# A nanobody against a Pseudomonadaceae terminase

Target, a Pseudomonadaceae terminase or possibly one domain of it: MPFDSEHFERLLQQARQQADQAAAQGDAQLQHAAFLTLLEAVRQLGAASGDWRRMVARATEDFQHDEGI

Starting binder, a 126-residue nanobody: QVQLVESGGGPVEAGGSLRLSCAASGRSIDNYLIAWFRQAPGKEREFLSVLLWSSGSASIADSVKGRFTMSRDPAKITVYLQMNGLKPEDTAVYYCAALPVFNYLGRGNPEAYDDWGQGTQVTVSS

In silico complex, binder last:
Amino acid sequence: MPFDSEHFERLLQQARQQADQAAAQGDAQLQHAAFLTLLEAVRQLGAASGDWRRMVARATEDFQHDEGI
Amino acid sequence: QVQLVESGGGPVEAGGSLRLSCAASGRSIDNYLIAWFRQAPGKEREFLSVLLWSSGSASIADSVKGRFTMSRDPAKITVYLQMNGLKPEDTAVYYCAALPVFNYLGRGNPEAYDDWGQGTQVTVSS
């Protein structure tokens, strides 16, 4: 699945907004929500890293085949 | 799609107690919050409470704070609404709904939710 940079940036923006509002209000549940939102962004990045490795492996294989055998 | 099924509604006398259940299925809800709403005849849906599924942390709307509490059972993938000191004005259809945690700031807005249960009727007699 290709990396969705717009969704990733939205998650970061949402996490920051939640954290800032939690700090302003002393809201522990909202602080936890901000943490979970950030963890989701990290999970998206980790999944994209796996996809990137597969794409590099496939490109390397194609390059080796093009060089002759 | 999170599938939600409410149960536990019914008739109850004023001053009584009732516990509603909301069982979730269809996909993992680890990154979801679960909320309770109610809708009395001729009125808009009212936000009552929200629980972050992964932690079990709950918060209750001021209008019912002190009378209602929310909890979960992770083994049954179920949230509960405990309602004490019931009054005739608590008569409504009660709904649970699910929202991704990243949309937490919209939790009080029924239109933010895509996943709803069918509702369970609570009728409080005087």
């Amino acid at each position: 699945m290709p990396f969705d940079s717009e969704h990733f940036e939205r998650l970061l923006q949402q996490a920051r907004q939640q954290a800032d509002q939690a700090a302003a209000q002393g809201d522990a549940q909202l602080q936890h929500a901000a943490f979970l939102t950030l963890l989701e962004a990290v999970r998206q990045l980790g999944a994209a890293s796996g996809d990137w490795r597969r794409m590099v492996a496939r490109a390397t294989e194609d390059f080796q085949h093009d060089e002759g055998i | 799609q999170v599938q939600l099924v409410e149960s536990g509604g019914g008739p109850v006398e004023a001053g009584g107690s009732l516990r509603l259940s909301c069982a979730a299925s269809g996909r993992s809800i680890d990154n979801y919050l679960i909320a309770w709403f109610r809708q009395a005849p001729g009125k808009e849906r009212e936000f009552l409470s929200v629980l972050l599924w992964s932690s079990g942390s709950a918060s209750i709307a001021d209008s019912v704070k002190g009378r209602f509490t929310m909890s979960r059972d992770p083994a049954k993938i179920t949230v509960y609404l405990q309602m004490n000191g019931l009054k005739p004005e608590d008569t409504a259809v009660y709904y649970c709904a699910a929202l991704p945690v990243f949309n937490y700031l919209g939790r009080g807005n029924p239109e933010a939710y895509d996943d709803w249960g069918q509702g369970t009727q609570v009728t409080v007699s005087s």

The site was a mostly helical surface between the target's Leu11 and Glu40, mixing glutamines with nonpolar side chains. The nanobody met it chiefly through its CDR2 and CDR3 loops. Numbering is sequential along each chain, not by antibody convention.

Nothing was measured in a laboratory: every structure and outcome came from computer prediction. All substitutions were in the binder, and each mutant was compared with the template, the best design up to that point.

## Mutant 1: Ala58Trp and Ser59Phe

In CDR2, Ala58 grazed the target's Gln29 and Ser59 hydrogen-bonded to it. Predicted binding was far weaker, and no reliable complex emerged. Two adjacent aromatic rings may have crowded Gln29 while removing a polar partner.

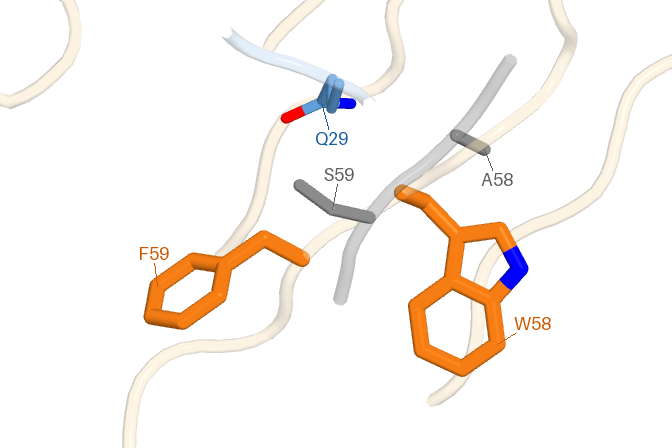
Ala58Trp and Ser59Phe near Gln29, with old side chains gray, new ones orange and target residues blue. Each close-up shows one of several predicted models, with close polar atoms joined by dashes; only those that persist from model to model count as bonds in the text.

## Mutant 2: Asp30Ser and Phe102Tyr

The binder's Asp30, in CDR1, had no lasting contact. Phe102, in CDR3, lay against the target's His7, Leu11 and Thr37, its backbone bonded to Gln18. Computed binding was essentially unchanged, so the template stayed. Ser30 remained unengaged, while Tyr102 kept the old contacts and added Gln14, to which the binder's Asn103 also bonded. The extra contacts brought no evident gain.

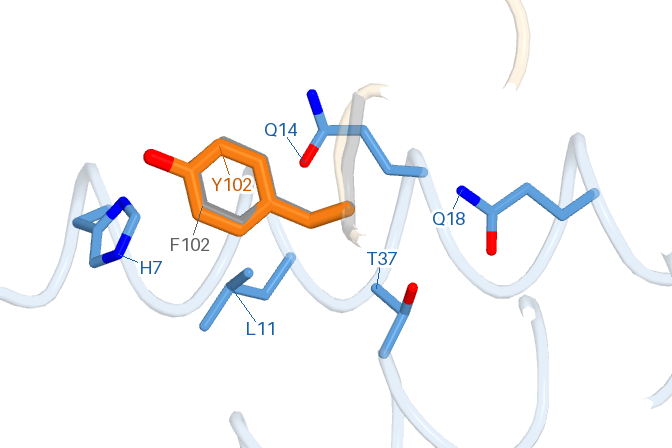
Phe102Tyr among the target's His7, Leu11, Gln14, Gln18 and Thr37.

## Mutant 3: Phe102Val and Leu105Asp

This pair replaced the ring beside the target's Leu11 and a CDR3 leucine resting on its Gln17, Gln18 and Leu30. The mutant ranked worse. Val102 touched Leu11, Thr37 and Glu40 but lost the backbone bond to Gln18, and Asp105 made only a backbone bond to Gln21. Reduced nonpolar packing at either position could have been responsible.

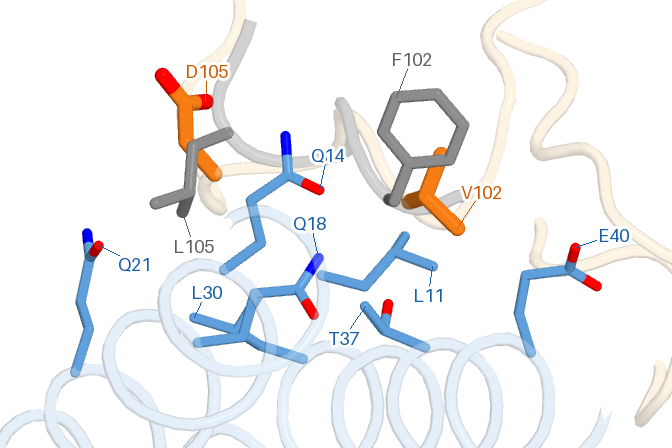
Phe102Val and Leu105Asp with the target's Leu11, Gln18, Gln21, Leu30 and Thr37.

## Mutant 4: Ser59Gln and Phe102Tyr

Ser59, bonded to the target's Gln29, was lengthened, and the Phe102 ring by Leu11 received a hydroxyl. Computed binding went up, and this became the template. Gln59 packed against Gln29 and hydrogen-bonded to both it and Asp27, in a target loop. The Tyr102 backbone and Asn103 bonded to Gln14, while the binder's Asn31 and Val50 lost their hydrogen bonds. Longer reach at 59 plausibly helped, but neither substitution was tested alone.

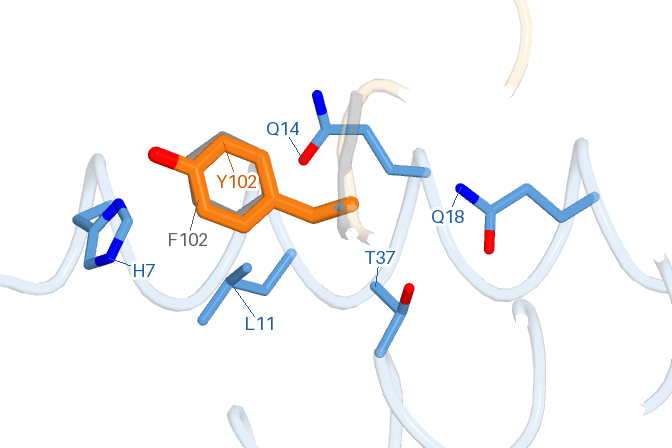
Phe102Tyr beside the target's His7, Leu11, Gln14, Gln18 and Thr37.

## Mutant 5: Leu105Glu

In this template, Leu105 leaned on the target's Leu30. The modelled interaction got much weaker, with no dependable placement of the nanobody. A carboxylate is costly to strip of water, and a leucine neighbor probably offered nothing in return.

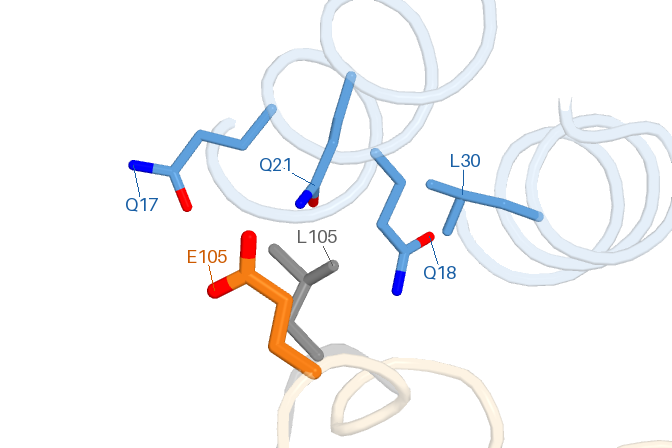
Leu105Glu near the target's Gln17, Gln18, Gln21 and Leu30.

## Mutant 6: Tyr102His and Leu105Lys

Tyr102 touched the target's Leu11, Gln14 and Thr37, and Leu105 its Leu30. The pair was predicted to impair binding severely, leaving the complex uncertain. Charge beside Leu30 was again a suspect, although the histidine may have contributed.

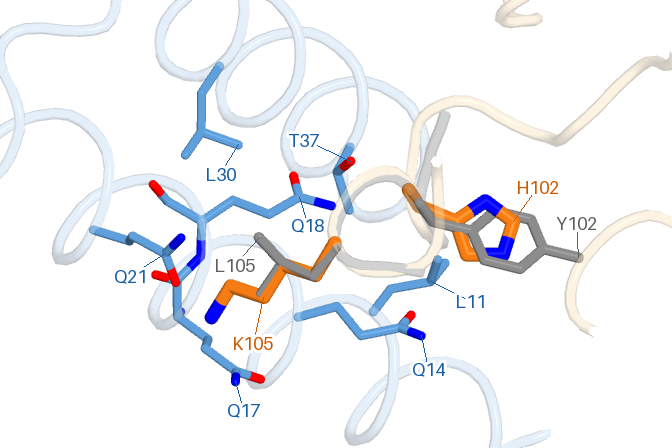
Tyr102His and Leu105Lys overlaid on the template's pose, near the target's Leu11, Gln14, Leu30 and Thr37.

## Mutant 7: Gln59Lys

Gln59 hydrogen-bonded to the target's Asp27 and Gln29. Predicted binding was stronger, and the lysine was carried forward. Lys59 formed a salt bridge with Asp27 and still lay along Gln29. Pairing opposite charges while preserving that packing likely explained the gain.

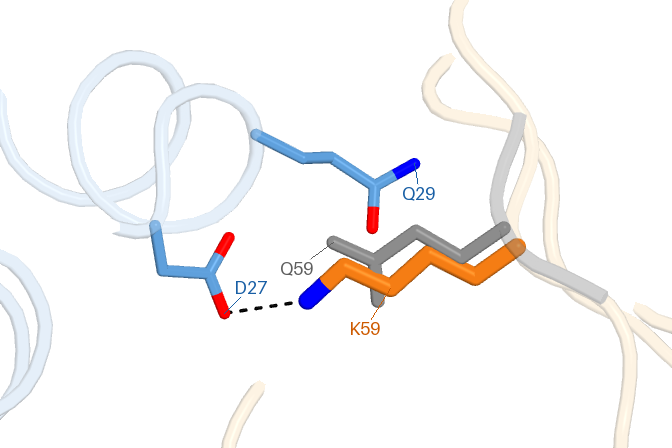
Gln59Lys with the target's Asp27 and Gln29.

## Mutant 8: Leu52Lys

Leu52, in CDR2, nestled against the target's Gln29 and His32. The mutant ranked far worse and could not be placed with confidence. Unlike Lys59, this lysine probably carried its charge into a close-packed spot without an acidic partner.

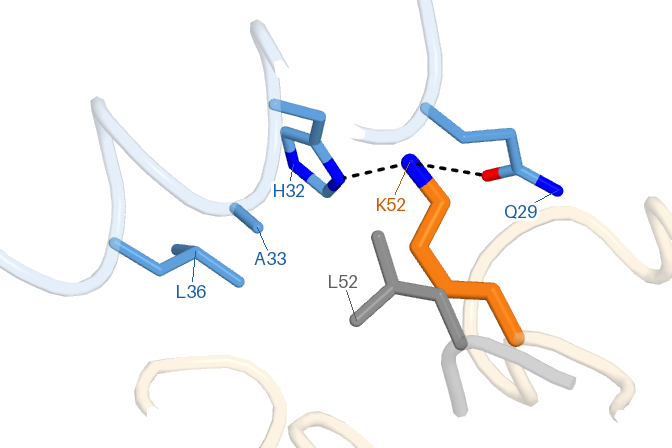
Leu52Lys near the target's Gln29, His32, Ala33 and Leu36.

## Mutant 9: Ser55Asp and Tyr102Gln

Ser55, in CDR2, only brushed the target's His32, while Tyr102 packed against Leu11, Gln14 and Thr37 and made backbone bonds to Gln14 and Gln18. The modelled interaction got stronger, and both substitutions entered the template. Asp55 packed against His32 and hydrogen-bonded to it, Gln102 kept all the tyrosine's contacts, and the binder's Ser57 gained a bond to Gln29. A carboxylate is a natural partner for histidine, but the two contributions could not be separated.

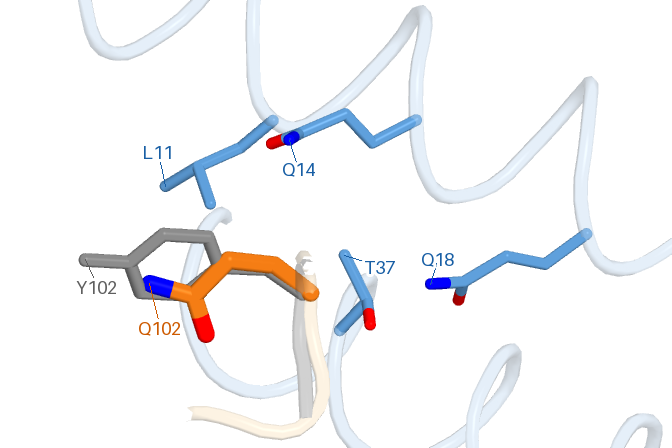
Tyr102Gln among the target's Leu11, Gln14, Gln18 and Thr37.

## Mutant 10: Asp55Glu and Leu105Ile

Asp55 bonded to the target's His32, and Leu105 now contacted Gln17 and Leu30. Computed binding went down. Glu55 still touched His32, but both its hydrogen bond and that of the binder's Ser54 were gone. Ile105 traded the leucine's packing for a backbone bond to Gln21. Both substitutions preserved chemical character, suggesting that length or branching mattered.

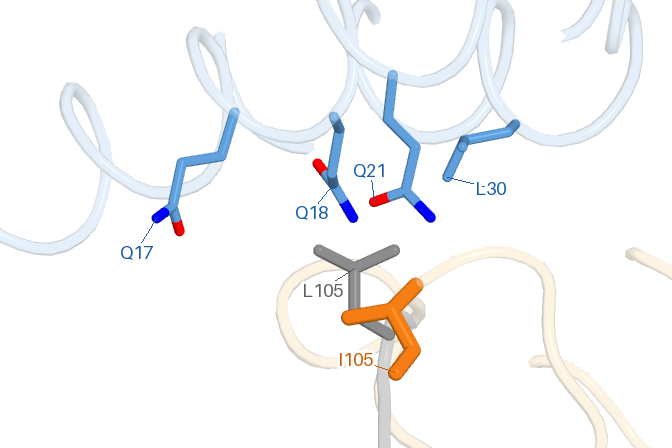
Leu105Ile near the target's Gln17, Gln18, Gln21 and Leu30.

## Mutant 11: Asn31Pro and Tyr104Arg

The binder's Asn31, in CDR1, skimmed the target's Leu36 and Glu40. Tyr104, in CDR3, covered Gln29, Leu30 and Ala33 and hydrogen-bonded to Gln29. Predicted binding was much weaker, with no credible complex. Proline may have distorted CDR1, or arginine may have placed charge on a largely nonpolar patch.

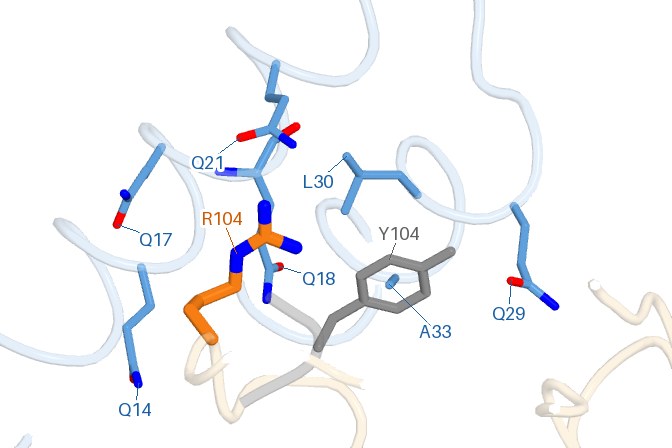
Tyr104Arg overlaid on the template's pose, near the target's Gln29, Leu30 and Ala33.

## Mutant 12: Ser57Pro and Leu105Arg

Ser57, in CDR2, held the target's Gln29 through backbone and side chain, while Leu105 rested on Gln17 and Leu30. Computed binding fell sharply, and the pose was unresolved. Proline lacks both a hydroxyl and a backbone NH, and arginine brought another charge toward Leu30. Either could have sufficed.

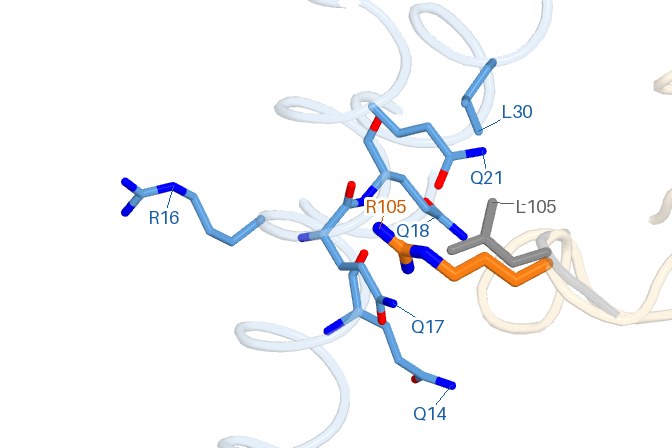
Leu105Arg overlaid on the template's pose, near the target's Gln17, Gln18, Gln21 and Leu30.

## Mutant 13: Ser57Asp and Leu105Ile

The same two residues, facing the target's Gln29 and Leu30 respectively, were changed again. This mutant ranked far worse. Asp57 kept only the backbone bond to Gln29, Ile105 touched Gln21 instead of Gln17 and Leu30, and the binder's Ser54 let go of His32. Losses in both loops may have added up, though the contacts did not clearly explain so large a drop.

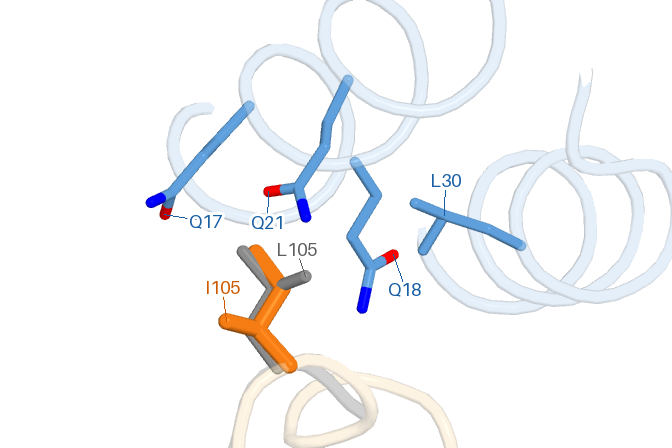
Leu105Ile with the target's Gln17, Gln18, Gln21 and Leu30.

## Mutant 14: Leu51Phe

Leu51, in CDR2, made only glancing contact with the target's Gln29. Predicted binding held about level, and the template was retained. Phe51 was equally marginal, probably lying outside the working interface. The binder's Asp55 lost its bond to His32 at no apparent cost, a caution against crediting that bond alone in mutant 9.

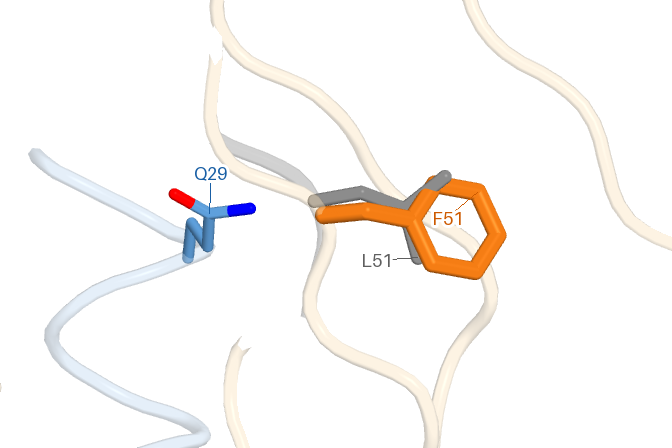
Leu51Phe beside the target's Gln29.

## Mutant 15: Lys59Phe and Tyr104Ile

Lys59 paired with the target's Asp27, and Tyr104 spanned Gln29, Leu30 and Ala33. The substitutions were predicted to impair binding greatly, and no trustworthy pose resulted. Phenylalanine cannot form the salt bridge, and branched isoleucine may have fitted poorly where a flat ring had been.

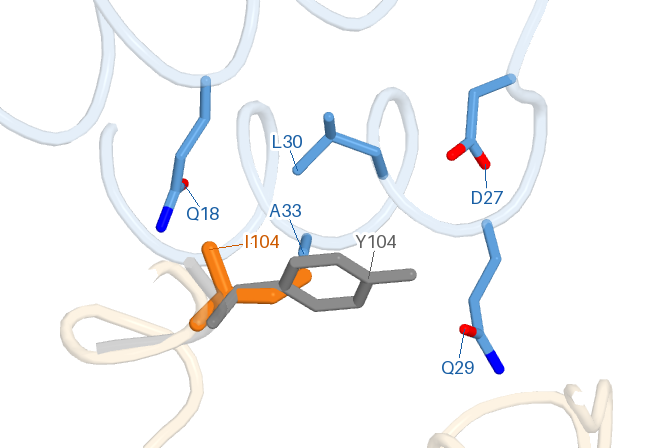
Tyr104Ile overlaid on the template's pose, near the target's Asp27, Gln29, Leu30 and Ala33.

## Mutant 16: Lys59Arg

Lys59 both bridged to the target's Asp27 and packed along Gln29. The modelled interaction got weaker. Arg59 kept the salt bridge but lost the packing, suggesting that charge alone was not enough and that the slimmer lysine fitted better.

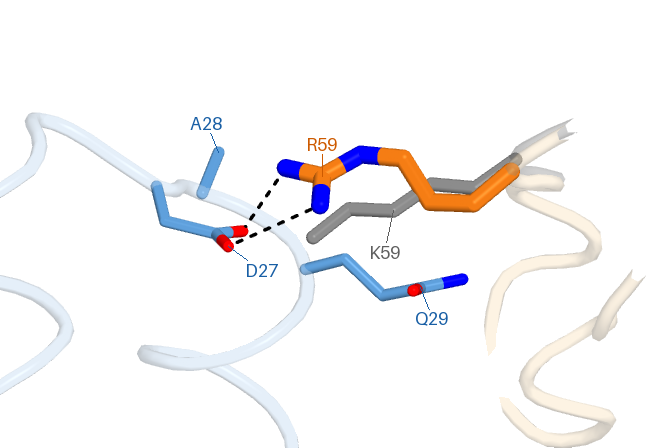
Lys59Arg with the target's Asp27, Ala28 and Gln29.

## Mutant 17: Tyr104Gly

Tyr104 lay across the target's Gln29, Leu30 and Ala33, with a hydrogen bond to Gln29. Computed binding barely moved, and the template stood. The Gly104 backbone bonded to Gln18 as the binder's Val101 lost that bond. The binder's Leu33 and Val50 engaged Gln29, while Ser54 and Ser57 each lost a hydrogen bond. Rearrangement apparently compensated for the ring, so its absence alone was unlikely to explain mutants 11 and 15.

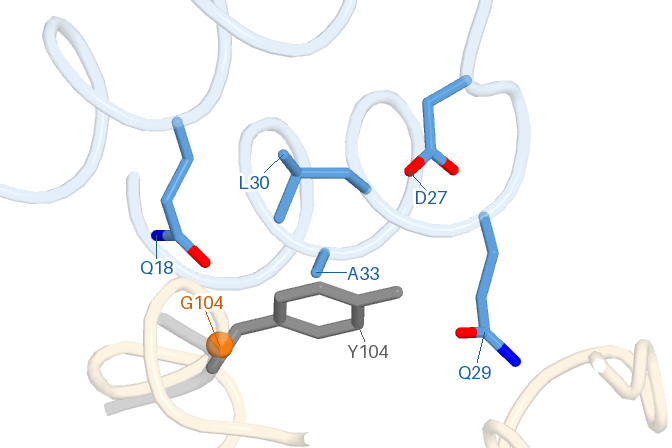
Tyr104Gly near the target's Gln18, Asp27, Gln29, Leu30 and Ala33.

## What the target wants from a binder

The best design was mutant 9, which differed from the start by Ser55Asp, Ser59Lys and Phe102Gln. It ranked far better than the starting nanobody and had a confidently predicted interface.

Final binder: QVQLVESGGGPVEAGGSLRLSCAASGRSIDNYLIAWFRQAPGKEREFLSVLLWSDGSAKIADSVKGRFTMSRDPAKITVYLQMNGLKPEDTAVYYCAALPVQNYLGRGNPEAYDDWGQGTQVTVSS

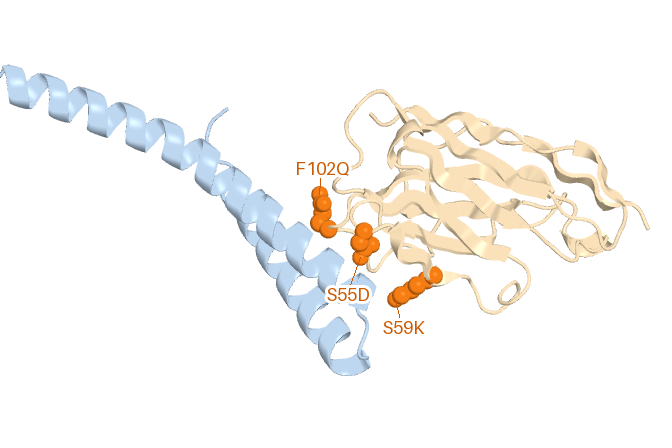
The final complex, with the target pale blue, the binder pale orange and side chains that differ from the start as orange spheres.

In CDR2, the predictions favored lysine at 59, able both to pair with the target's Asp27 and to pack along Gln29, and leucine at 52 against Gln29 and His32. Short polar side chains completed the loop in the best design: Ser54 and Asp55 at His32, and Ser57 at Gln29.

In CDR3, they favored leucine at 105 against the target's Leu30, since every mutant replacing it ranked worse. Position 102 accepted phenylalanine, tyrosine or glutamine, each packing against Leu11 and Thr37 with a backbone bond to Gln18. Val101 and Asn103 added bonds to Gln18 and Gln14. Tyr104 made many contacts, yet glycine served about as well.

The clearest things to avoid, by these predictions, were lysine at 52, glutamate at 105 and arginine in place of Lys59. Other charges or isoleucine at 105, phenylalanine at 59, proline or aspartate at 57, and arginine or isoleucine at 104 were also suspect, though each was tested only alongside another substitution.